Nanobody binding to a KTSC domain-containing protein

The starting design is a nanobody that sits against a largely helical face of its target, a KTSC domain-containing protein from a candidate division KSB1 bacterium. All structures are computed, and each reported effect rests on a prediction about the interface, not on a measurement.

Target sequence: MASAILETKIERQPLKSHKLVSAGYDSDTWTFEVELKNGKVFQYYGVPEYIYKLFEEEDAKARFFDEYIKDAGYSFSQVD

Starting nanobody: QVQLQESGGGLVQAGDSLRLSCAASGRTSNILVSGWFRQAPGKEREFVAGILYGLRKTHYADFVKGRFTISRDNVKNTVYLQMNSLKPEDTAVYYCAALVRYRDGGGLVAEDYWGQGTQVTVSS

Computed backbone of the complex, before any changes:
């Protein structure tokens, strides 16, 4: 089924942020996944695990995402 | 490209201090994150400390909080790890790493670079 293929799921945790709703990471595939307030979901590829760990510790989630993930130059796809 | 060179490791006694240095050369204006990691024999490489350049914030692994301090000298393009109150369990090869953003073919590319490592040995 097509939805099962597209449902290679990364479990996301809710975030306290004005821009981000939830985020998660798959260390086997180095994939960061984020849900935005506008309902869109993106995956970022080749993100080192230590970058995700720093994201988890950082209070300024939206600025971290923008500077160290979105605008860092990783390949990405919109998955929803 | 960025090249990273660690120095300052050595053999010390428990309770001693060491200061590690990580000199960066090449396209150093594009570094976004600098960090220190360590690897003891038979263990996975683990995060020790990091600096987020844009946010101007530091982060530390729980096992080293209060004993180690990461800092940066922008003029020398050098990142330091001040290690105080060293314990035998801090014995490891210490690596520095940097996340670098650069342009390749008109697009942005993120890539992490690693130094060769410097040995720290703490005897009781």
């Amino acid at each position: 089924m097509a939805s099962a293929i597209l449902e290679t799921k990364i479990e996301r945790q809710p975030l306290k942020s004005h821009k981000l709703v939830s985020a998660g990471y798959d260390s086997d595939t180095w994939t960061f996944e984020v849900e935005l307030k506008n309902g869109k979901v993106f995956q970022y590829y080749g993100v080192p695990e230590y970058i995700y760990k720093l994201f988890e510790e950082e209070d300024a989630k939206a600025r971290f995402f923008d500077e160290y993930i979105k605008d860092a130059g990783y390949s990405f796809s919109q998955v929803d | 490209q960025v090249q990273l060179q660690e120095s300052g490791g050595g053999l010390v006694q428990a309770g001693d201090s060491l200061r590690l240095s990580c000199a960066a050369s090449g396209r150093t204006s594009n570094i976004l994150v600098s960090g220190w990691f360590r690897q003891a024999p038979g263990k996975e490489r683990e995060f020790v400390a990091g600096i987020l350049y844009g946010l101007r914030k530091t982060h530390y692994a729980d096992f080293v909080k209060g004993r180690f301090t990461i800092s940066r000298d922008n003029v020398k393009n050098t990142v330091y790890l001040q290690m105080n109150s060293l314990k035998p369990e801090d014995t490891a090869v210490y690596y520095c790493a940097a996340l670098v953003r650069y342009r390749d073919g008109g697009g942005l590319v993120a890539e992490d670079y690693w130094g060769q490592g410097t040995q720290v040995t703490v005897s009781s």

Numbering runs sequentially along each chain, with no antibody scheme. In CDR1, L32 and V33 rest on target Y68, and L32 also reaches target A72. Framework F37 and F47 cover target Y50 and L54, respectively. CDR2 lays L52 and L55 against target F64 and Y68, while its K57 and H59 make polar contacts with target E58. CDR3 meets target I51 and runs along the target loop from D71 to Y74. Each trial is compared with the parent, the best design up to that point.

Trial 1. V109Y is expected to leave binding about as it is. This CDR3 position only grazes target A72 and G73, whether it holds valine or tyrosine, so the ring seems to find little to lie against. Binder V33 picks up a contact with target I51, to no evident benefit. The parent is unchanged.

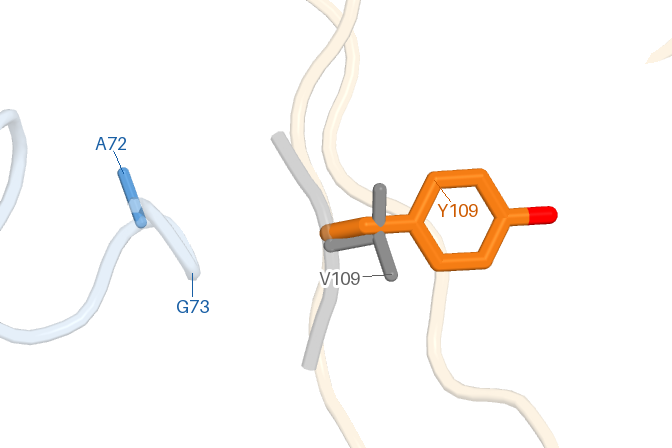
V109Y near target A72 and G73, with the old side chain in gray, the new one in orange and target residues in blue. Here and below, any dashes link polar atoms that lie close in one sampled model; the text follows the consensus of the predictions, so the two can differ.

Trial 2. R101N merits a look because it improves predicted binding. The CDR3 arginine hydrogen-bonds to the backbone of target D71 and leans on target A72, whereas the shorter asparagine only brushes them. Binder A110 loses its backbone hydrogen bond to A72, but binder L108 settles onto target A72 and G73. The gain may therefore come from how the rest of CDR3 is seated. R101N is carried forward.

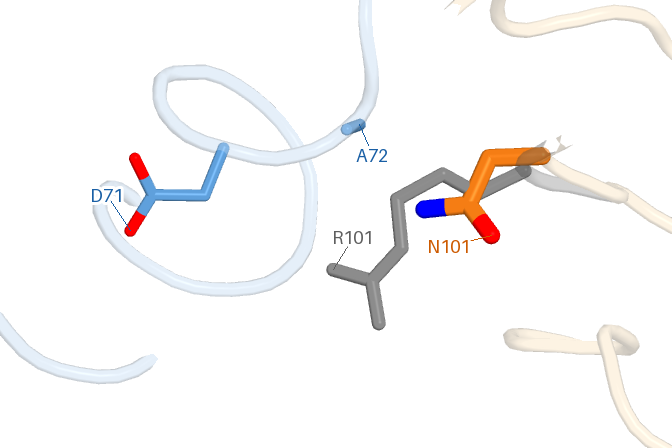
R101N beside target D71 and A72.

Trial 3. For L55D, predicted affinity declines from the parent. The CDR2 leucine lies against target E58, R63, F64 and Y68, and its backbone hydrogen-bonds to Y68. Aspartate gives up these contacts and puts a negative charge near E58, so lost nonpolar packing and repulsion are both likely costs. Binder L108 also lifts off the target loop. The parent keeps L55.

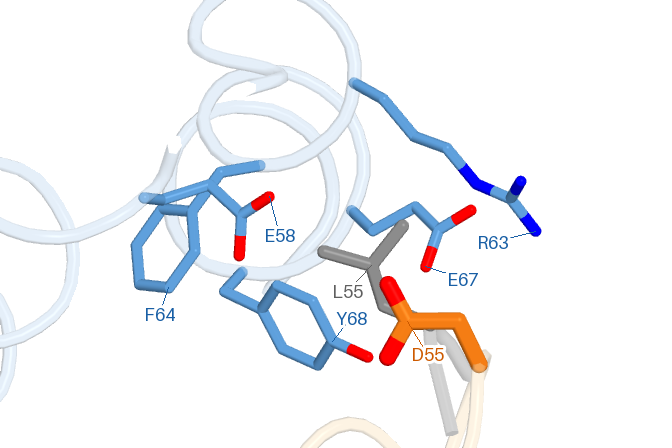
L55D among target E58, R63, F64, E67 and Y68.

Trial 4. R103Y and D112T together are expected to improve binding. Both are in CDR3, where position 103 has no lasting contact with the target before or after. At 112, aspartate touches target P48, while threonine rests against target Y50 and hydrogen-bonds to it. With both a methyl and a hydroxyl, threonine suits a tyrosine neighbor and is the more visible explanation, though neither substitution is tested alone. Both are carried forward.

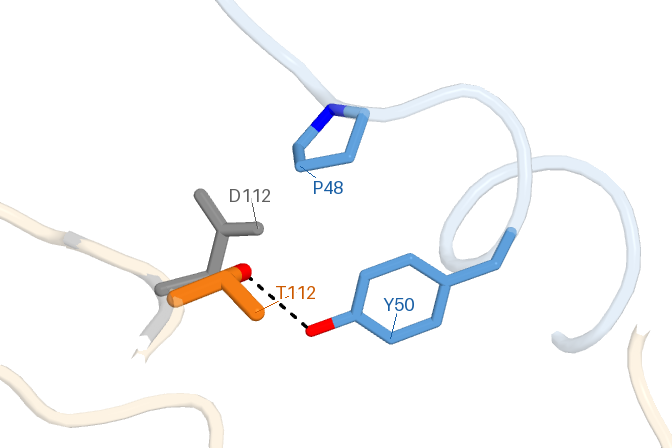
D112T beside target P48 and Y50.

Trial 5. A110M is of interest because it sharply impairs predicted binding. The CDR3 alanine fits against target A72, G73 and Y74. Methionine keeps A72 and Y74 but loses G73, and binder L32 comes away from A72. A long side chain probably holds the nanobody off a loop that alanine lets it approach closely. Alanine stays.

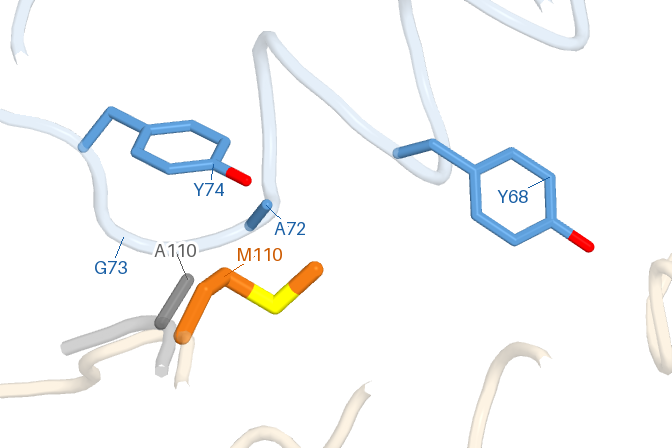
A110M with target Y68, A72, G73 and Y74.

Trial 6. With L108A, computed affinity falls below that of the parent. The CDR3 leucine covers target A72 and G73, while alanine hardly reaches G73. Binder A110 gains backbone hydrogen bonds to both residues, but these apparently do not repay the lost nonpolar cover. The substitution is dropped.

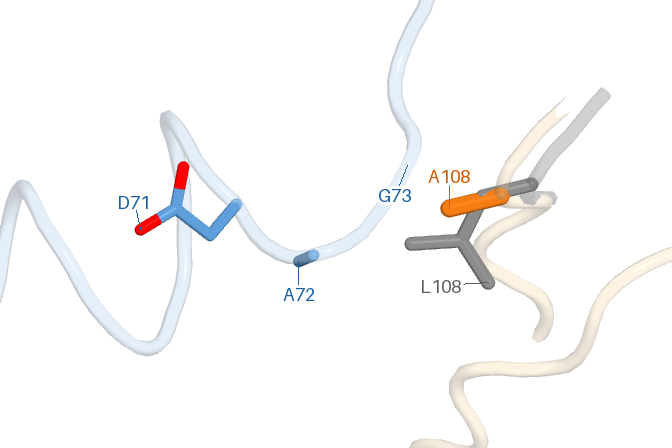
L108A near target D71, A72 and G73.

Trial 7. L99H is expected to weaken binding. The CDR3 leucine touches target I51. Histidine keeps that contact, reaches target P48 and hydrogen-bonds to target Y50 and Y74. However, binder L32 and A110 stop packing on target A72, and binder N101 loses a hydrogen bond that it makes to the A72 backbone in this parent. The local gains seem to come at the expense of the neighbors' fit. Leucine is retained.

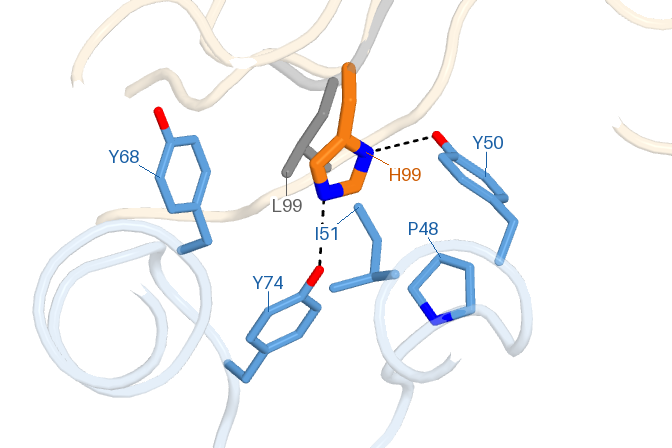
L99H among target P48, Y50, I51, Y68 and Y74.

Trial 8. L99I deserves attention because it greatly impairs modelled binding. Isoleucine keeps the contact with target I51 and adds one with target Y50, while binder A110 gains a backbone hydrogen bond to target G73. Binder T112, though, loses its hydrogen bond to Y50. Branching next to the backbone may disturb this corner of the interface, but the contacts do not fully explain so large a drop. The parent stands.

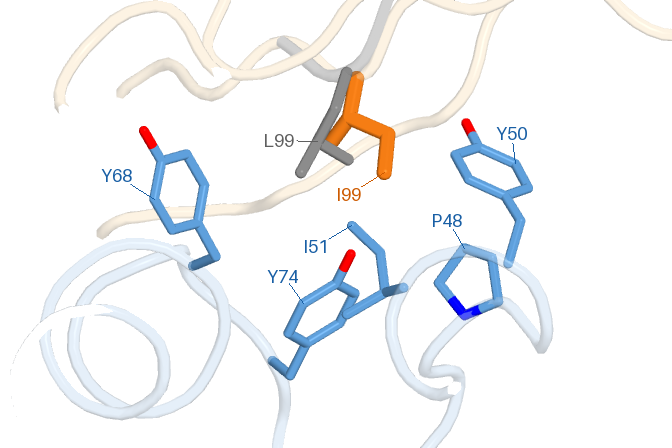
L99I among target P48, Y50, I51, Y68 and Y74.

Trial 9. For V109P with T112L, predicted affinity drops steeply. In CDR3, proline sits against target G73 and Y74, where valine only grazed the loop. Leucine touches target P48 and Y50 but cannot make threonine's hydrogen bond. Binder L32, N101 and L108 all lose their hold on target A72, although binder A110 gains a backbone bond to it and binder V33 reaches Y50. Either a stiffer loop or the missing hydroxyl could be responsible, and neither substitution is kept.

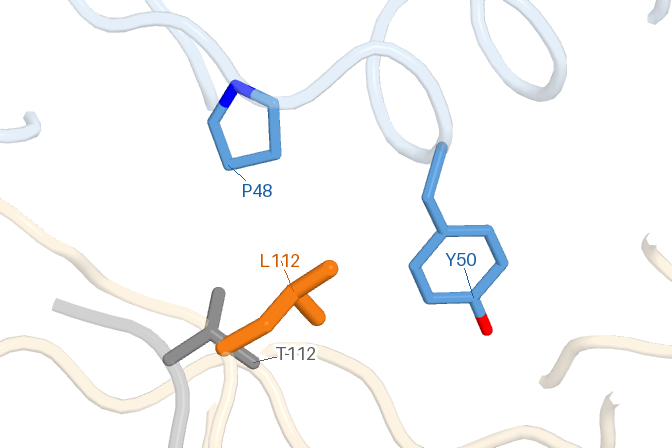
T112L beside target P48 and Y50.

Trial 10. V33F is expected to strengthen binding. The CDR1 valine touches target Y68, whereas phenylalanine lies against target Y50 and L54, a hydrophobic patch well suited to an aromatic ring. Binder A110 gains a backbone hydrogen bond to target G73. Better filling of the patch plausibly outweighs the loss of binder L55's backbone bond to Y68 and of binder L99's contact with target I51. V33F joins the parent.

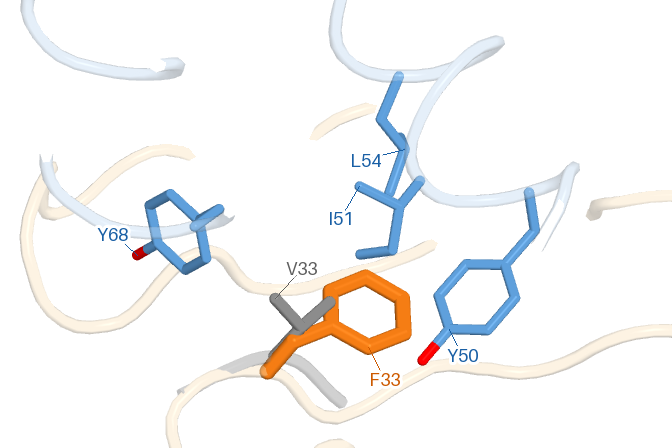
V33F with target Y50, I51, L54 and Y68.

Trial 11. A110L is worth noting because it severely impairs predicted binding. Like methionine, leucine touches target A72 and Y74 but loses G73, here including the backbone hydrogen bond. Binder L32 and N101 also let go of A72. This supports the inference that there is little room at position 110. Alanine remains.

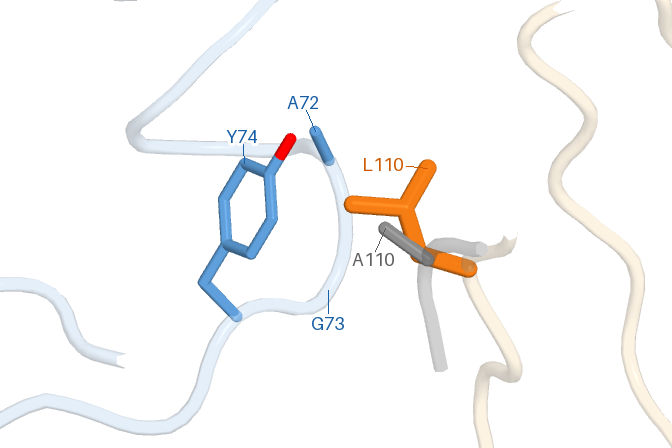
A110L against target A72, G73 and Y74.

Trial 12. With L55I, predicted affinity stays close to that of the parent. Isoleucine preserves leucine's contacts with target E58, R63 and Y68 and trades target F64 for E67. Set beside the aspartate result, this suggests that the CDR2 position needs an aliphatic side chain but allows some variation in shape. The parent keeps leucine.

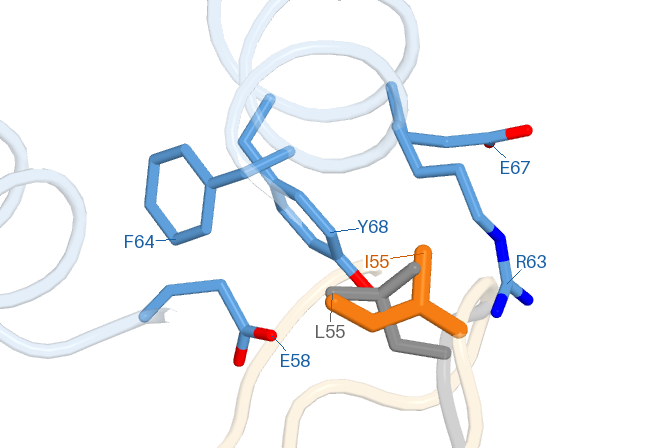
L55I among target E58, R63, F64, E67 and Y68.

Trial 13. N101R and A110V together are expected to make little difference to binding. Arginine replaces asparagine's hydrogen bond to the target A72 backbone with one to the D71 backbone, and it leans on A72, which binder L108 no longer covers. Valine loses the backbone bond to target G73 but, unlike methionine and leucine, still packs against all of A72, G73 and Y74. It may be compact enough to fit, although the two substitutions could be masking each other's effects. Neither is adopted.

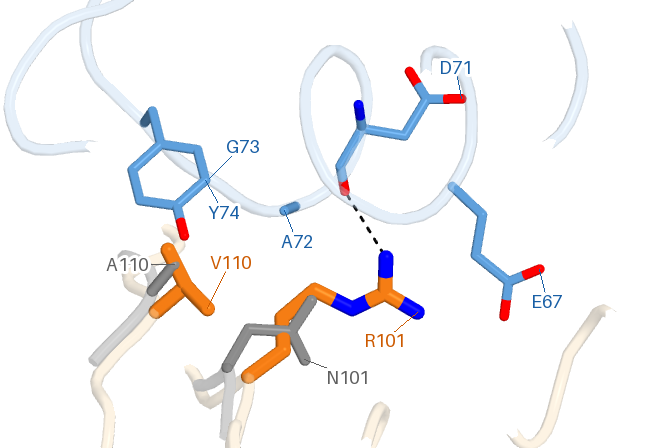
A110V and N101R with target E67, D71, A72, G73 and Y74.

Trial 14. The pair F33L and G54K is worth a look because it scarcely moves predicted binding. Leucine at 33 leaves target Y50 and L54 for Y68. In CDR2, lysine keeps glycine's backbone hydrogen bond to target Y68, adds another to target R63, and lies against target E67 in a salt bridge. Binder L55 also reaches E67 and regains its backbone bond to Y68. The CDR2 gains may offset the loss of the ring, but the effects cannot be separated. The parent is unchanged.

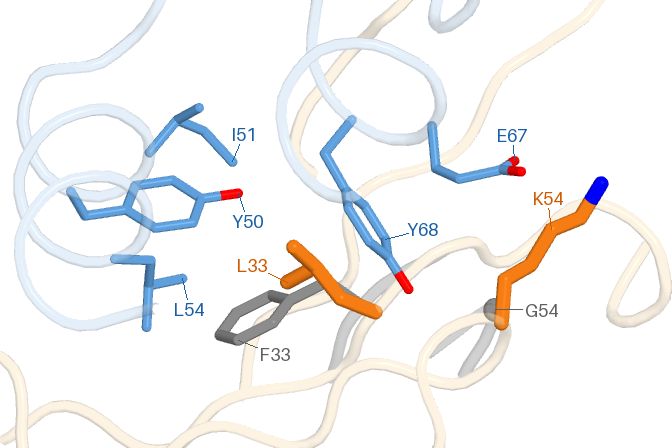
G54K and F33L with target Y50, I51, L54, E67 and Y68.

Trial 15. For Y53G with L108P, computed affinity falls far below that of the parent. CDR2 position 53 hydrogen-bonds to target Y68 through its backbone with either residue. In CDR3, proline retains leucine's contact with target G73 but loses A72. Binder L55 and A110 gain backbone bonds to target Y68 and A72, respectively, so the contacts say little about the size of the loss. Glycine may loosen one loop, or proline may distort the other. Both are discarded.

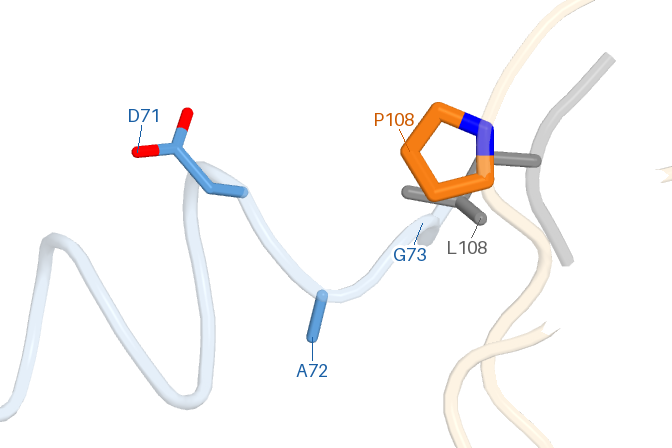
L108P near target D71, A72 and G73.

Trial 16. L52P and L55F together are expected to weaken binding greatly. Proline at 52 keeps target Y68 but loses F64, and phenylalanine at 55 touches only target R63, giving up E58, F64 and Y68. Binder Y53 and G54 lose their backbone hydrogen bonds to Y68, and binder K57 no longer packs on E58. CDR2 appears to be unseated, whether by proline's backbone constraint, the bulkier ring or both. Neither is kept.

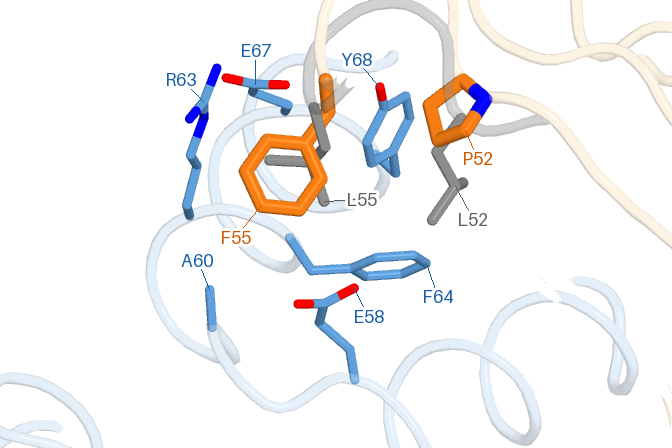
L55F and L52P with target E58, A60, R63, F64, E67 and Y68.

The best design overall is the one from trial 10, carrying V33F, R101N, R103Y and D112T. Its predicted binding is much better than that of the starting design, and its interface is modelled with confidence.

Final nanobody: QVQLQESGGGLVQAGDSLRLSCAASGRTSNILFSGWFRQAPGKEREFVAGILYGLRKTHYADFVKGRFTISRDNVKNTVYLQMNSLKPEDTAVYYCAALVNYYDGGGLVAETYWGQGTQVTVSS

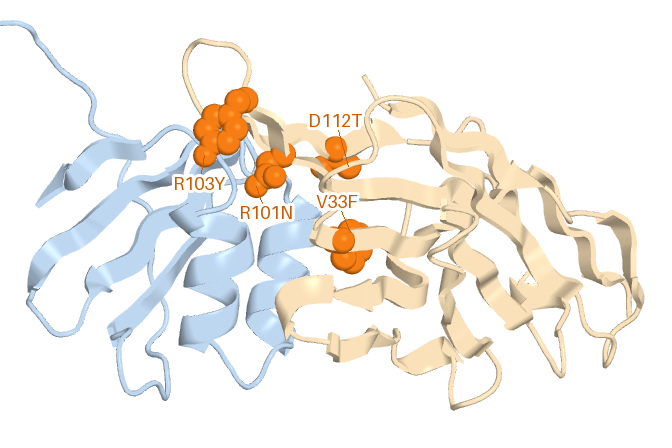
The final complex, with the target in pale blue, the binder in pale orange and side chains that differ from the start as orange spheres.

Against this target, the predictions favor nonpolar cover of the helices and a close fit to the adjoining loop. At target Y50 and L54, they favor an aromatic ring at binder position 33, alongside framework F37 and F47. Threonine at binder 112 supplies a hydrogen bond to Y50, though its benefit is seen only together with R103Y. Binder 99 does better as leucine than as histidine or isoleucine, even though both alternatives touch more of the target.

Around target F64 and Y68, the favored CDR2 has leucine at 52, leucine or isoleucine at 55, and a backbone placed to hydrogen-bond with Y68. Target E58 pairs with binder K57 and H59, and an acidic side chain at binder 55 is best avoided.

Along target A72 to Y74, the predictions favor a compact residue at binder 110, leucine at 108 and asparagine at 101, with L32 resting on A72. Methionine and leucine at 110 are strongly disfavored. Proline in CDR2 or CDR3 also calls for caution, since every design that introduces one is predicted to bind far worse, though always with a second substitution present.